# Antibody recognition of a ubiquitin-like domain-containing protein

The target is a ubiquitin-like domain-containing protein from Micrococcales.

Target sequence: MPDRHIDISLEFNGQQLDLRVPTAVTLLRLSELIGTVLAQRGIRMPPRWRLRLKDKALALGDYDVIDDFPVGDGDVFQVVSAAD

Starting antibody Fv, numbered sequentially along each chain: VH: QVQLVESGGGVVRPGRSLRLSCAASGFTFSDYGMNWVRQAPGKGLEWVAYINKYGITKYYRDSVKGRFTISRDDSKNTLYLQMNSLRTEDTAVYYCARLKSGTTSSGGYLRAMDVWGLGTTVTVSS VL: DIVMTQSPLSLSVTPGEPASISCRSSQSVLSIMGINYLDWYLQKPGHSPQLLIYLASNRASGVPDRFSGSGSGTEYTLKISRVEAEDVGVYYCMQHREGPPTFGQGTKLEIK

In silico complex, binder last:
């Protein structure tokens, strides 16, 4: 079902934001959706950033579809600065 | 020393099949996504296929979808490309390439291909 | 598919002089996360490609600092501050913002 959503927490700068996000999307698409939400709320981000799952050994890449992996309600994504 | 070595190329007629292998050494193969990239004689580079490190996410260029299958066997440190229904336009040197992996606070999946194999030649002619 | 257009398609450079190669994409390869999904490769005569620059401006391991990358969005530049004989070959840009990853047509660098 392409409309599946999960409830996650976004962690950045010692803060958390709870979001409901679609899962029939790539990590790249999810990152851009989250970036749009953060920008609309006036949240300042590092100049270059990526998402990383907290406390999981799972390392998703940009083209990985969230639905194909064990990511669900209550998972935490961290905003991390992208290395130059 | 980090190395990728392709094999399985050859000369075949259109409509036949070949299976390419890419043997990896000098690094933990299971930590990396892998690509196939080809180069027709006298031409530029063309991406063919990708497989993520888990063997779950696979992508193909449109001209090979349904004919080529990328796979990996991490117990043998080997990447594969099964090429069915070969056409003359598939004639090329085929490279396997390792997707660069980041492990730092920068979030870690860089999509550049940082290690390339030596190439194996596939010639499809009638 | 995103089309990558390189210019010039060939150039001849006196040793010790600078060189500049442009790469233009048919749509932006910059993400909202601030990442430019653009890499540069060099293929020396008779060799496999090697990574030079990743994500527009980061030098790969072992790449001399005379190589630099810049640009954003749809226009990217590879610069060599002082060309050396070992720099001969064909330079390719590649985008990986969206599938399929696509290469430019290549720029042949020669020593004059």
């Amino acid at each position: 079902m392409p409309d599946r959503h999960i409830d996650i927490s976004l962690e950045f700068n010692g803060q958390q934001l709870d979001l409901r996000v679609p899962t029939a999307v790539t990590l790249l698409r999810l990152s851009e959706l989250i970036g749009t939400v953060l920008a609309q709320r006036g949240i300042r981000m590092p100049p270059r950033w990526r998402l990383r799952l907290k406390d999981k050994a799972l390392a998703l890449g940009d083209y990985d579809v969230i639905d194909d992996f064990p990511v669900g309600d209550g998972d935490v994504f961290q905003v991390v600065s992208a290395a130059d | 020393q980090v190395q990728l070595v392709e094999s399985g190329g050859g000369v075949v007629r259109p409509g036949r099949s070949l299976r390419l292998s890419c043997a990896a050494s000098g690094f933990t193969f299971s930590d990396y996504g892998m690509n196939w990239v080809r180069q027709a004689p006298g031409k530029g580079l063309e991406w063919v296929a990708y497989i993520n490190k888990y063997g779950i996410t696979k992508y193909y260029r449109d001209s090979v979808k349904g004919r080529f299958t990328i796979s990996r066997d991490d117990s043998k440190n080997t990447l594969y490309l099964q090429m069915n229904s070969l056409r003359t336009e598939d004639t090329a040197v085929y490279y396997c390439a390792r997707l660069k992996s980041g492990t730092t606070s920068s979030g870690g999946y860089l999509r550049a291909m940082d290690v390339w194999g030596l190439g194996t030649t596939v010639t499809v002619s009638s | 598919d995103i089309v990558m257009t390189q210019s010039p398609l060939s150039l001849s450079v006196t040793p010790g002089e600078p060189a500049s190669i442009s790469c233009r994409s048919s749509q932006s390869v910059l993400s909202i996360m601030g990442i430019n999904y653009l890499d540069w490769y060099l293929q020396k005569p008779g060799h496999s490609p090697q990574l030079l620059i990743y994500l527009a401006s980061n030098r790969a391991s072992g790449v001399p600092d005379r190589f630099s990358g810049s640009g954003s969005g749809t226009e990217y530049t590879l610069k060599i501050s002082r060309v050396e004989a070992e720099d001969v070959g064909v330079y390719y840009c590649m985008q990986h913002r969206e599938g399929p990853p696509t290469f430019g047509q290549g720029t042949k660098l020669e020593i004059k």

All structures and outcomes here are computed predictions, with no affinity measurements behind them.

## Heavy CDR-H2 and the first loop of each chain

Candidate 1 has serine in place of heavy Asn52 and is strongly disfavored by the calculation. The asparagine, in CDR-H2, forms a hydrogen bond with target Asp64. Serine may be too short to reach that carboxylate, although the variant yields no reliable model of the complex in which to check. The starting design stays.

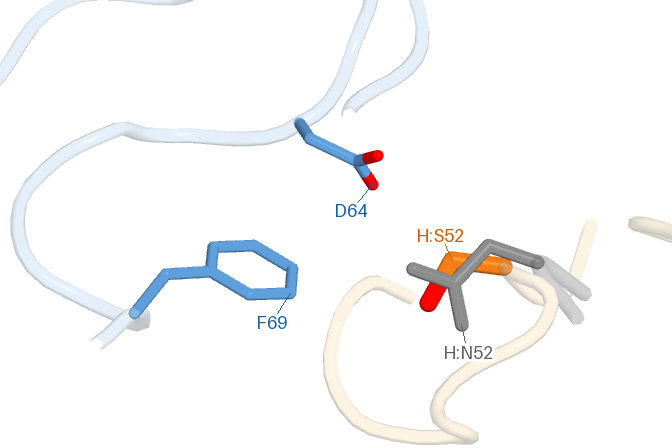
Serine in place of heavy Asn52, near target Asp64 and Phe69, with the old side chain gray, the new one orange and target residues blue. The close-ups each come from a single predicted structure, whose polar contacts are dashed; the text counts only contacts that most of the models share.

Candidate 2 combines valine in place of heavy Ile56 with methionine in place of light Ser31, and computed binding goes down sharply. Heavy Ile56 rests against target Phe69, while light Ser31, in CDR-L1, only grazes target Glu32. The variant cannot be placed on the target with confidence, so its contacts cannot show which substitution is responsible. Neither is kept.

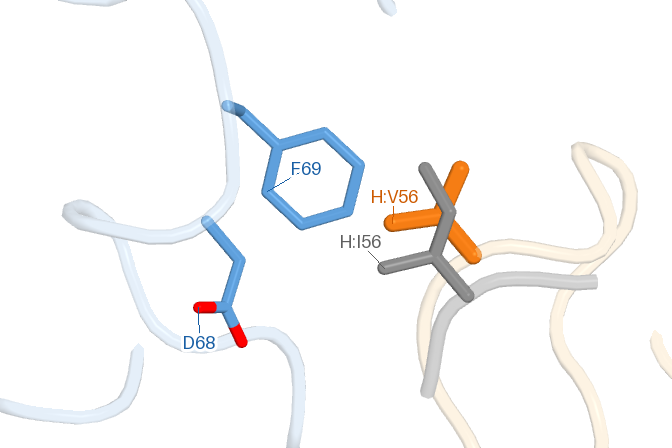
Valine in place of heavy Ile56, near target Asp68 and Phe69.

With glutamate in place of heavy Gly33 and valine in place of light Ile32, candidate 3 is favored. The glutamate, in CDR-H1, just reaches target Gly61, where glycine has no stable contact. The valine preserves the packing against target Glu32 and Gly35, both helical, and adds a hydrogen bond from its backbone to that glutamate. A smaller side chain may let the loop settle closer, but neither substitution is tested alone. Both enter the best design so far.

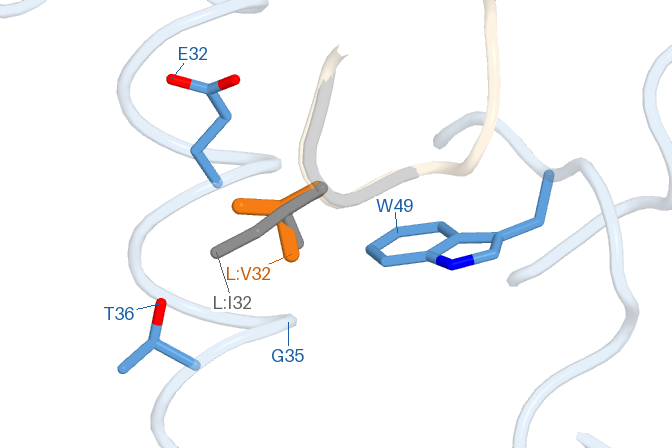
Valine in place of light Ile32, with target Glu32, Gly35, Thr36 and Trp49.

Candidate 4 puts phenylalanine in place of light Val32, and computed binding goes down steeply. Valine lies against the target helix at Gly35, where the absence of a side chain permits a close approach. An aromatic ring is probably too bulky there, though no dependable pose emerges to confirm it. Valine remains.

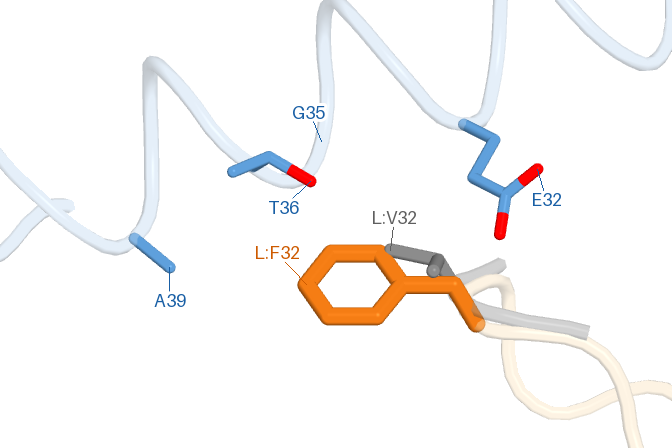
Phenylalanine in place of light Val32, with target Glu32, Gly35, Thr36 and Ala39.

## Around target Tyr63 and Glu32

In candidate 5, with methionine in place of light Gly99, computed binding goes up. Glycine at this CDR-L3 position hardly meets target Tyr63, whereas methionine packs against it. As this is the only substitution, the gain belongs to it, plausibly because a flexible nonpolar chain covers more of the aromatic ring. This becomes the best design so far.

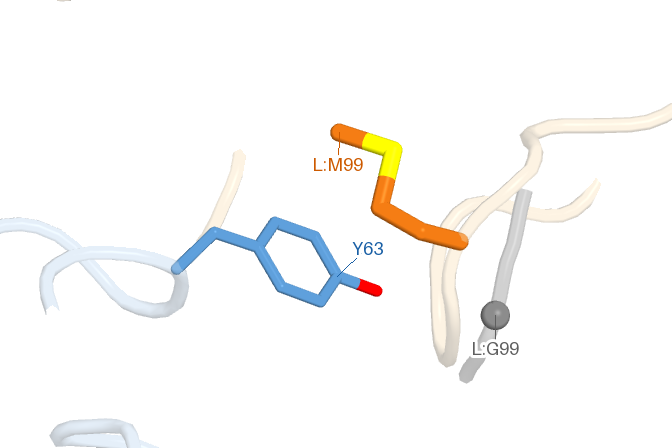
Methionine in place of light Gly99, beside target Tyr63.

Candidate 6, carrying proline in place of heavy Tyr59 and aspartate in place of light Arg97, is disfavored. Heavy Tyr59, in CDR-H2, lies against target Tyr63 and hydrogen-bonds to its backbone; proline does neither. In CDR-L3, the arginine's salt bridge with target Glu32 gives way to two neighboring negative charges, and light Val32 also loses its backbone bond to that residue. Either substitution could account for the decline, and both are dropped.

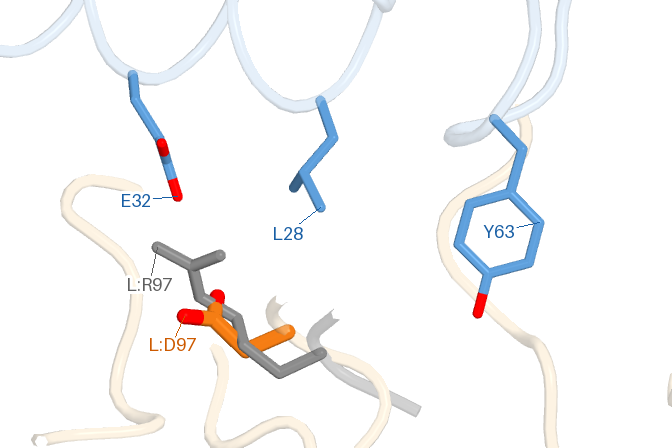
Aspartate in place of light Arg97, with target Leu28, Glu32 and Tyr63.

## The heavy-chain loops and their neighbors

Isoleucine in place of heavy Ser106, candidate 7, leaves computed binding about level. The CDR-H3 serine skims target Arg52, while the isoleucine variant makes a backbone hydrogen bond to target Arg50. That bond does not use the new side chain and brings no evident net benefit, so serine is retained.

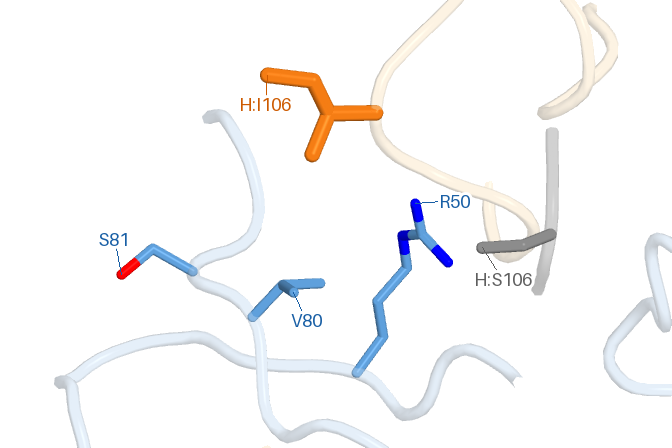
Isoleucine in place of heavy Ser106, with the old binder overlaid on the new pose near target Arg50, Val80 and Ser81.

Candidate 8 has tryptophan in place of heavy Tyr54 and threonine in place of light Val32; computed binding goes down. The CDR-H2 tyrosine touches target Leu58 and hydrogen-bonds to the backbone of target Ala59. Tryptophan spreads across target Leu58, Ala59, Leu60 and Phe69 but lacks that bond. Threonine keeps valine's packing on the helix, yet loses the backbone bond to target Glu32. Broader packing apparently fails to offset the lost hydrogen bonds, though the two effects cannot be separated. Neither substitution is adopted.

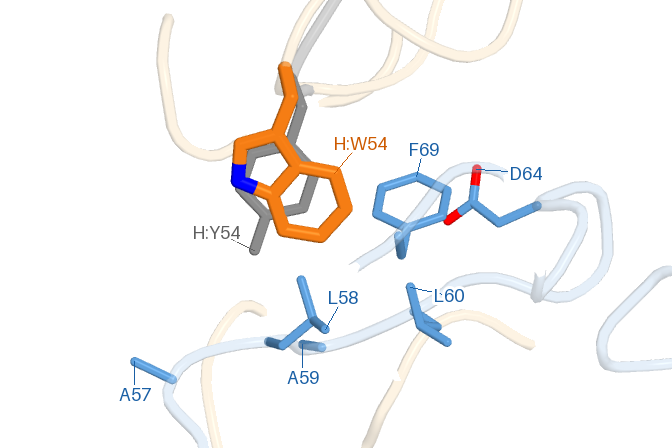
Tryptophan in place of heavy Tyr54, with target Ala57, Leu58, Ala59, Leu60, Asp64 and Phe69.

Valine in place of heavy Thr57 and tryptophan in place of heavy Thr104 make candidate 9, which the calculation strongly disfavors. Heavy Thr57 both packs against target Asp64 and hydrogen-bonds to it. Valine, similar in shape but without a hydroxyl, meets target Phe69 instead. Heavy Ile56 shifts from that ring to target Asp68, and heavy Tyr109 picks up target Gly61. In CDR-H3, the tryptophan merely brushes target Arg50 and Ser81, where threonine has no lasting contact. The broken hydrogen bond is a plausible cause, but the bulky tryptophan may contribute. Both are set aside.

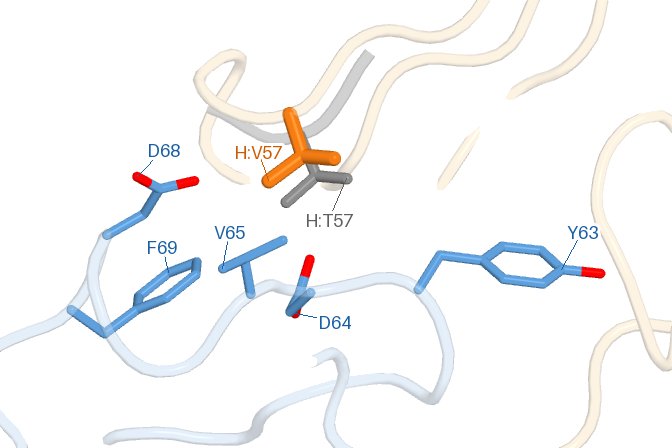
Valine in place of heavy Thr57, with target Tyr63, Asp64, Val65, Asp68 and Phe69.

Candidate 10 brings methionine in place of heavy Tyr109 and phenylalanine in place of light Pro101, and computed binding goes up. In CDR-H3, the tyrosine contacts target Arg50 and Ala82, and methionine keeps only the latter. In CDR-L3, proline makes no persistent contact, while phenylalanine presses against target Tyr63. Light His96 also gains a hydrogen bond to that tyrosine, and light Met33 gains packing with target Leu28. Fuller enclosure of target Tyr63 is a reasonable explanation, but the credit goes to the pair. Both join the best design so far.

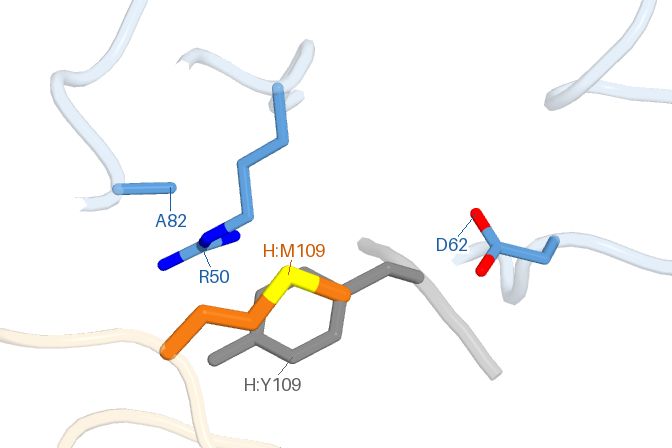
Methionine in place of heavy Tyr109, with the old binder overlaid on the new pose near target Arg50, Asp62 and Ala82.

Candidate 11 has valine in place of heavy Ile56, this time alone, and is neither favored nor disfavored. Valine still reaches target Phe69. Elsewhere, heavy Gly108 gains a main-chain hydrogen bond with target Ala83 as heavy Met109 leaves target Ala82. This tolerance points to light Met31 as the likelier problem in candidate 2, although the surrounding sequence now differs. Isoleucine stays.

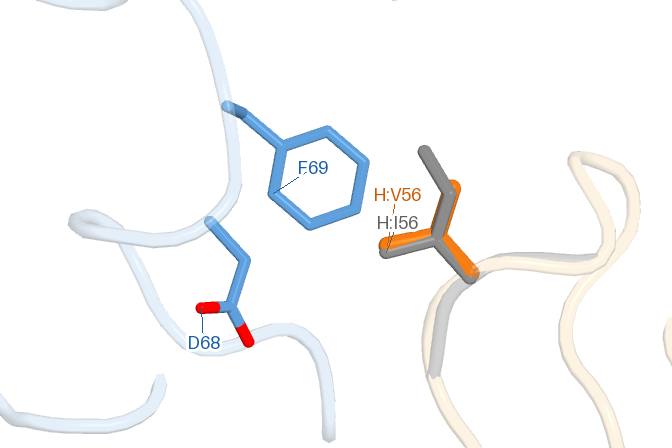
Valine in place of heavy Ile56, beside target Asp68 and Phe69.

## Target Asp62, Tyr63 and the Trp49 strand

With valine in place of both heavy Glu33 and light Met99, candidate 12 is disfavored. The glutamate now makes only glancing contact with target Tyr63, while the methionine packs against it. Neither valine holds a contact with the target, and new packing of heavy Met109 against target Arg50 does not make up the difference. Given candidate 5, losing methionine's reach probably matters, though the glutamate may too. Neither valine is carried forward.

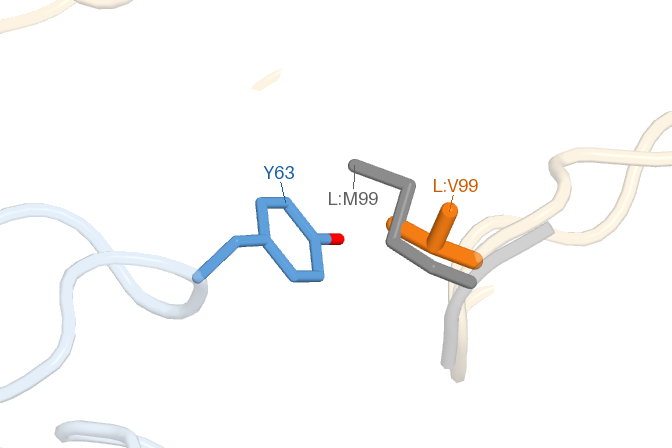
Valine in place of light Met99, beside target Tyr63.

Candidate 13 has asparagine in place of heavy Arg111 and leucine in place of light Arg97, and computed binding is essentially unchanged. Heavy Arg111, in CDR-H3, lies across target Asp62 and Tyr63, forming a salt bridge with the first and a hydrogen bond with the second. Asparagine offers only a hydrogen bond to the aspartate. The leucine exchanges a salt bridge with target Glu32 for packing against target Leu28.

Heavy Thr57 also loses its bond to target Asp64. In return, heavy Ile56 meets target Asp68, heavy Leu99 meets target Tyr63, and heavy Ser101 bonds to the backbone of target Asp62. Gains and losses seem to cancel, and the best design so far stands.

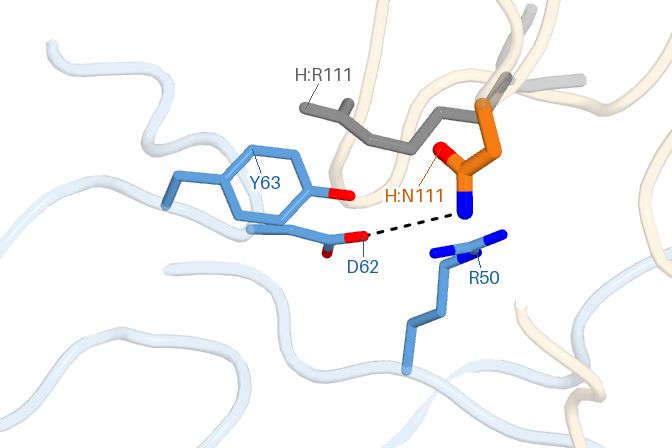
Asparagine in place of heavy Arg111, with target Arg50, Asp62 and Tyr63.

Candidate 14 puts isoleucine in place of both heavy Met109 and light Phe101, and the calculation shows no clear preference. The heavy-chain side chain moves from target Ala82 to target Arg48 and Trp49, and the backbone of heavy Gly102 bonds to target Arg50. These contacts may compensate for losses at target Tyr63, which light Ile101 scarcely reaches and where light His96 gives up its added hydrogen bond. The substitutions are not kept.

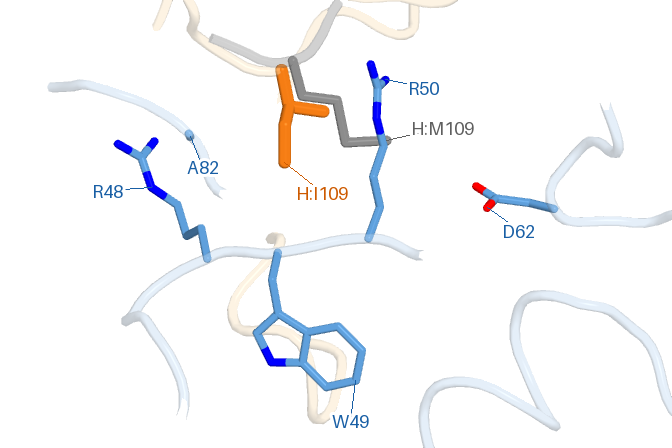
Isoleucine in place of heavy Met109, with target Arg48, Trp49, Arg50, Asp62 and Ala82.

With phenylalanine in place of light Gly34, in candidate 15, computed binding goes down. The ring packs against target Pro47 and Arg48, which glycine only skirts, but light Tyr37 loses its packing with target Asp62. CDR-L1 may need glycine's small size or backbone freedom to seat its other residues, and glycine is retained.

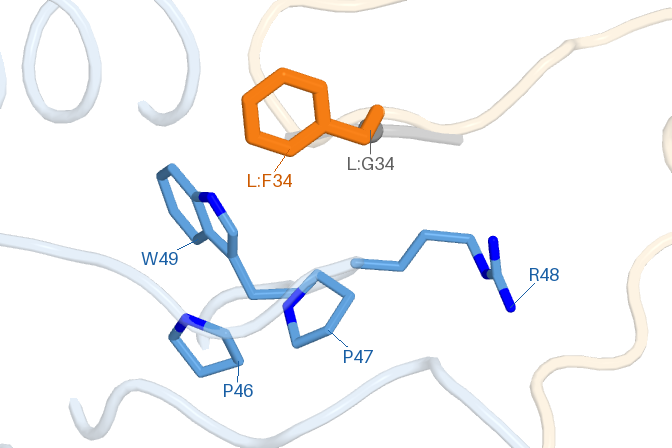
Phenylalanine in place of light Gly34, with target Pro46, Pro47, Arg48 and Trp49.

Candidate 16 pairs asparagine in place of heavy Arg111 with serine in place of light His96; computed binding holds roughly steady. Asparagine gives up the arginine's salt bridge and packing, but hydrogen-bonds to target Arg50 and Tyr63. Serine, in CDR-L3, preserves only the backbone bond that histidine makes to target Tyr63. Light Tyr37 stops packing against target Asp62, while heavy Ser101 packs there and bonds to its backbone, and heavy Met109 reaches target Arg50. Neighbors again appear to compensate, and neither substitution is taken up.

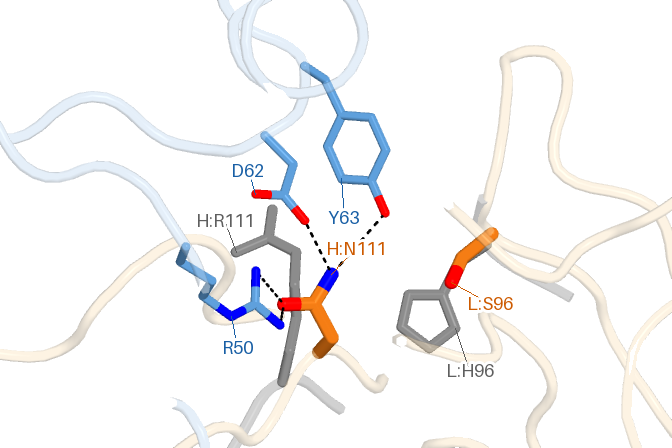
Asparagine in place of heavy Arg111 and serine in place of light His96, with target Arg50, Asp62 and Tyr63.

## The interface as a whole

The best design overall is candidate 10, which the calculation strongly favors over the start. It differs from the start by heavy Glu33 and Met109 and light Val32, Met99 and Phe101, and its interface is predicted with confidence.

Final sequence: VH: QVQLVESGGGVVRPGRSLRLSCAASGFTFSDYEMNWVRQAPGKGLEWVAYINKYGITKYYRDSVKGRFTISRDDSKNTLYLQMNSLRTEDTAVYYCARLKSGTTSSGGMLRAMDVWGLGTTVTVSS VL: DIVMTQSPLSLSVTPGEPASISCRSSQSVLSVMGINYLDWYLQKPGHSPQLLIYLASNRASGVPDRFSGSGSGTEYTLKISRVEAEDVGVYYCMQHREMPFTFGQGTKLEIK

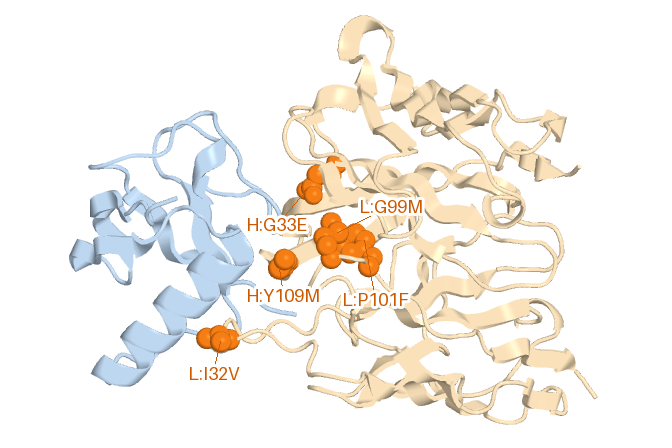
The whole final complex, with the target pale blue, the binder pale orange and side chains that differ from the start as orange spheres.

The predictions favor a binder that surrounds target Tyr63 with aromatic and long nonpolar side chains: heavy Tyr50 and Tyr59, and light Met99 and Phe101. Next to it, target Asp64 is best served by hydrogen-bond donors, heavy Asn52 and probably Thr57. Heavy Tyr54 combines packing with a bond to the target backbone, and either isoleucine or valine at heavy position 56 suits target Phe69. On the target helix, a compact nonpolar residue is preferred at light position 32, while light Met33 spans from the helix to target Trp49 and light Tyr37 bonds to target Asp62.

There is more latitude at heavy positions 106, 109 and 111, and the salt bridges to target Asp62 and Glu32 appear replaceable when other contacts form. The predictions argue against phenylalanine at light positions 32 and 34, a shortened heavy Asn52 and, less certainly, a negative charge at light position 97 or a short side chain at light position 99. Added packing tends to be favored where it leaves the existing hydrogen bonds and neighboring contacts intact.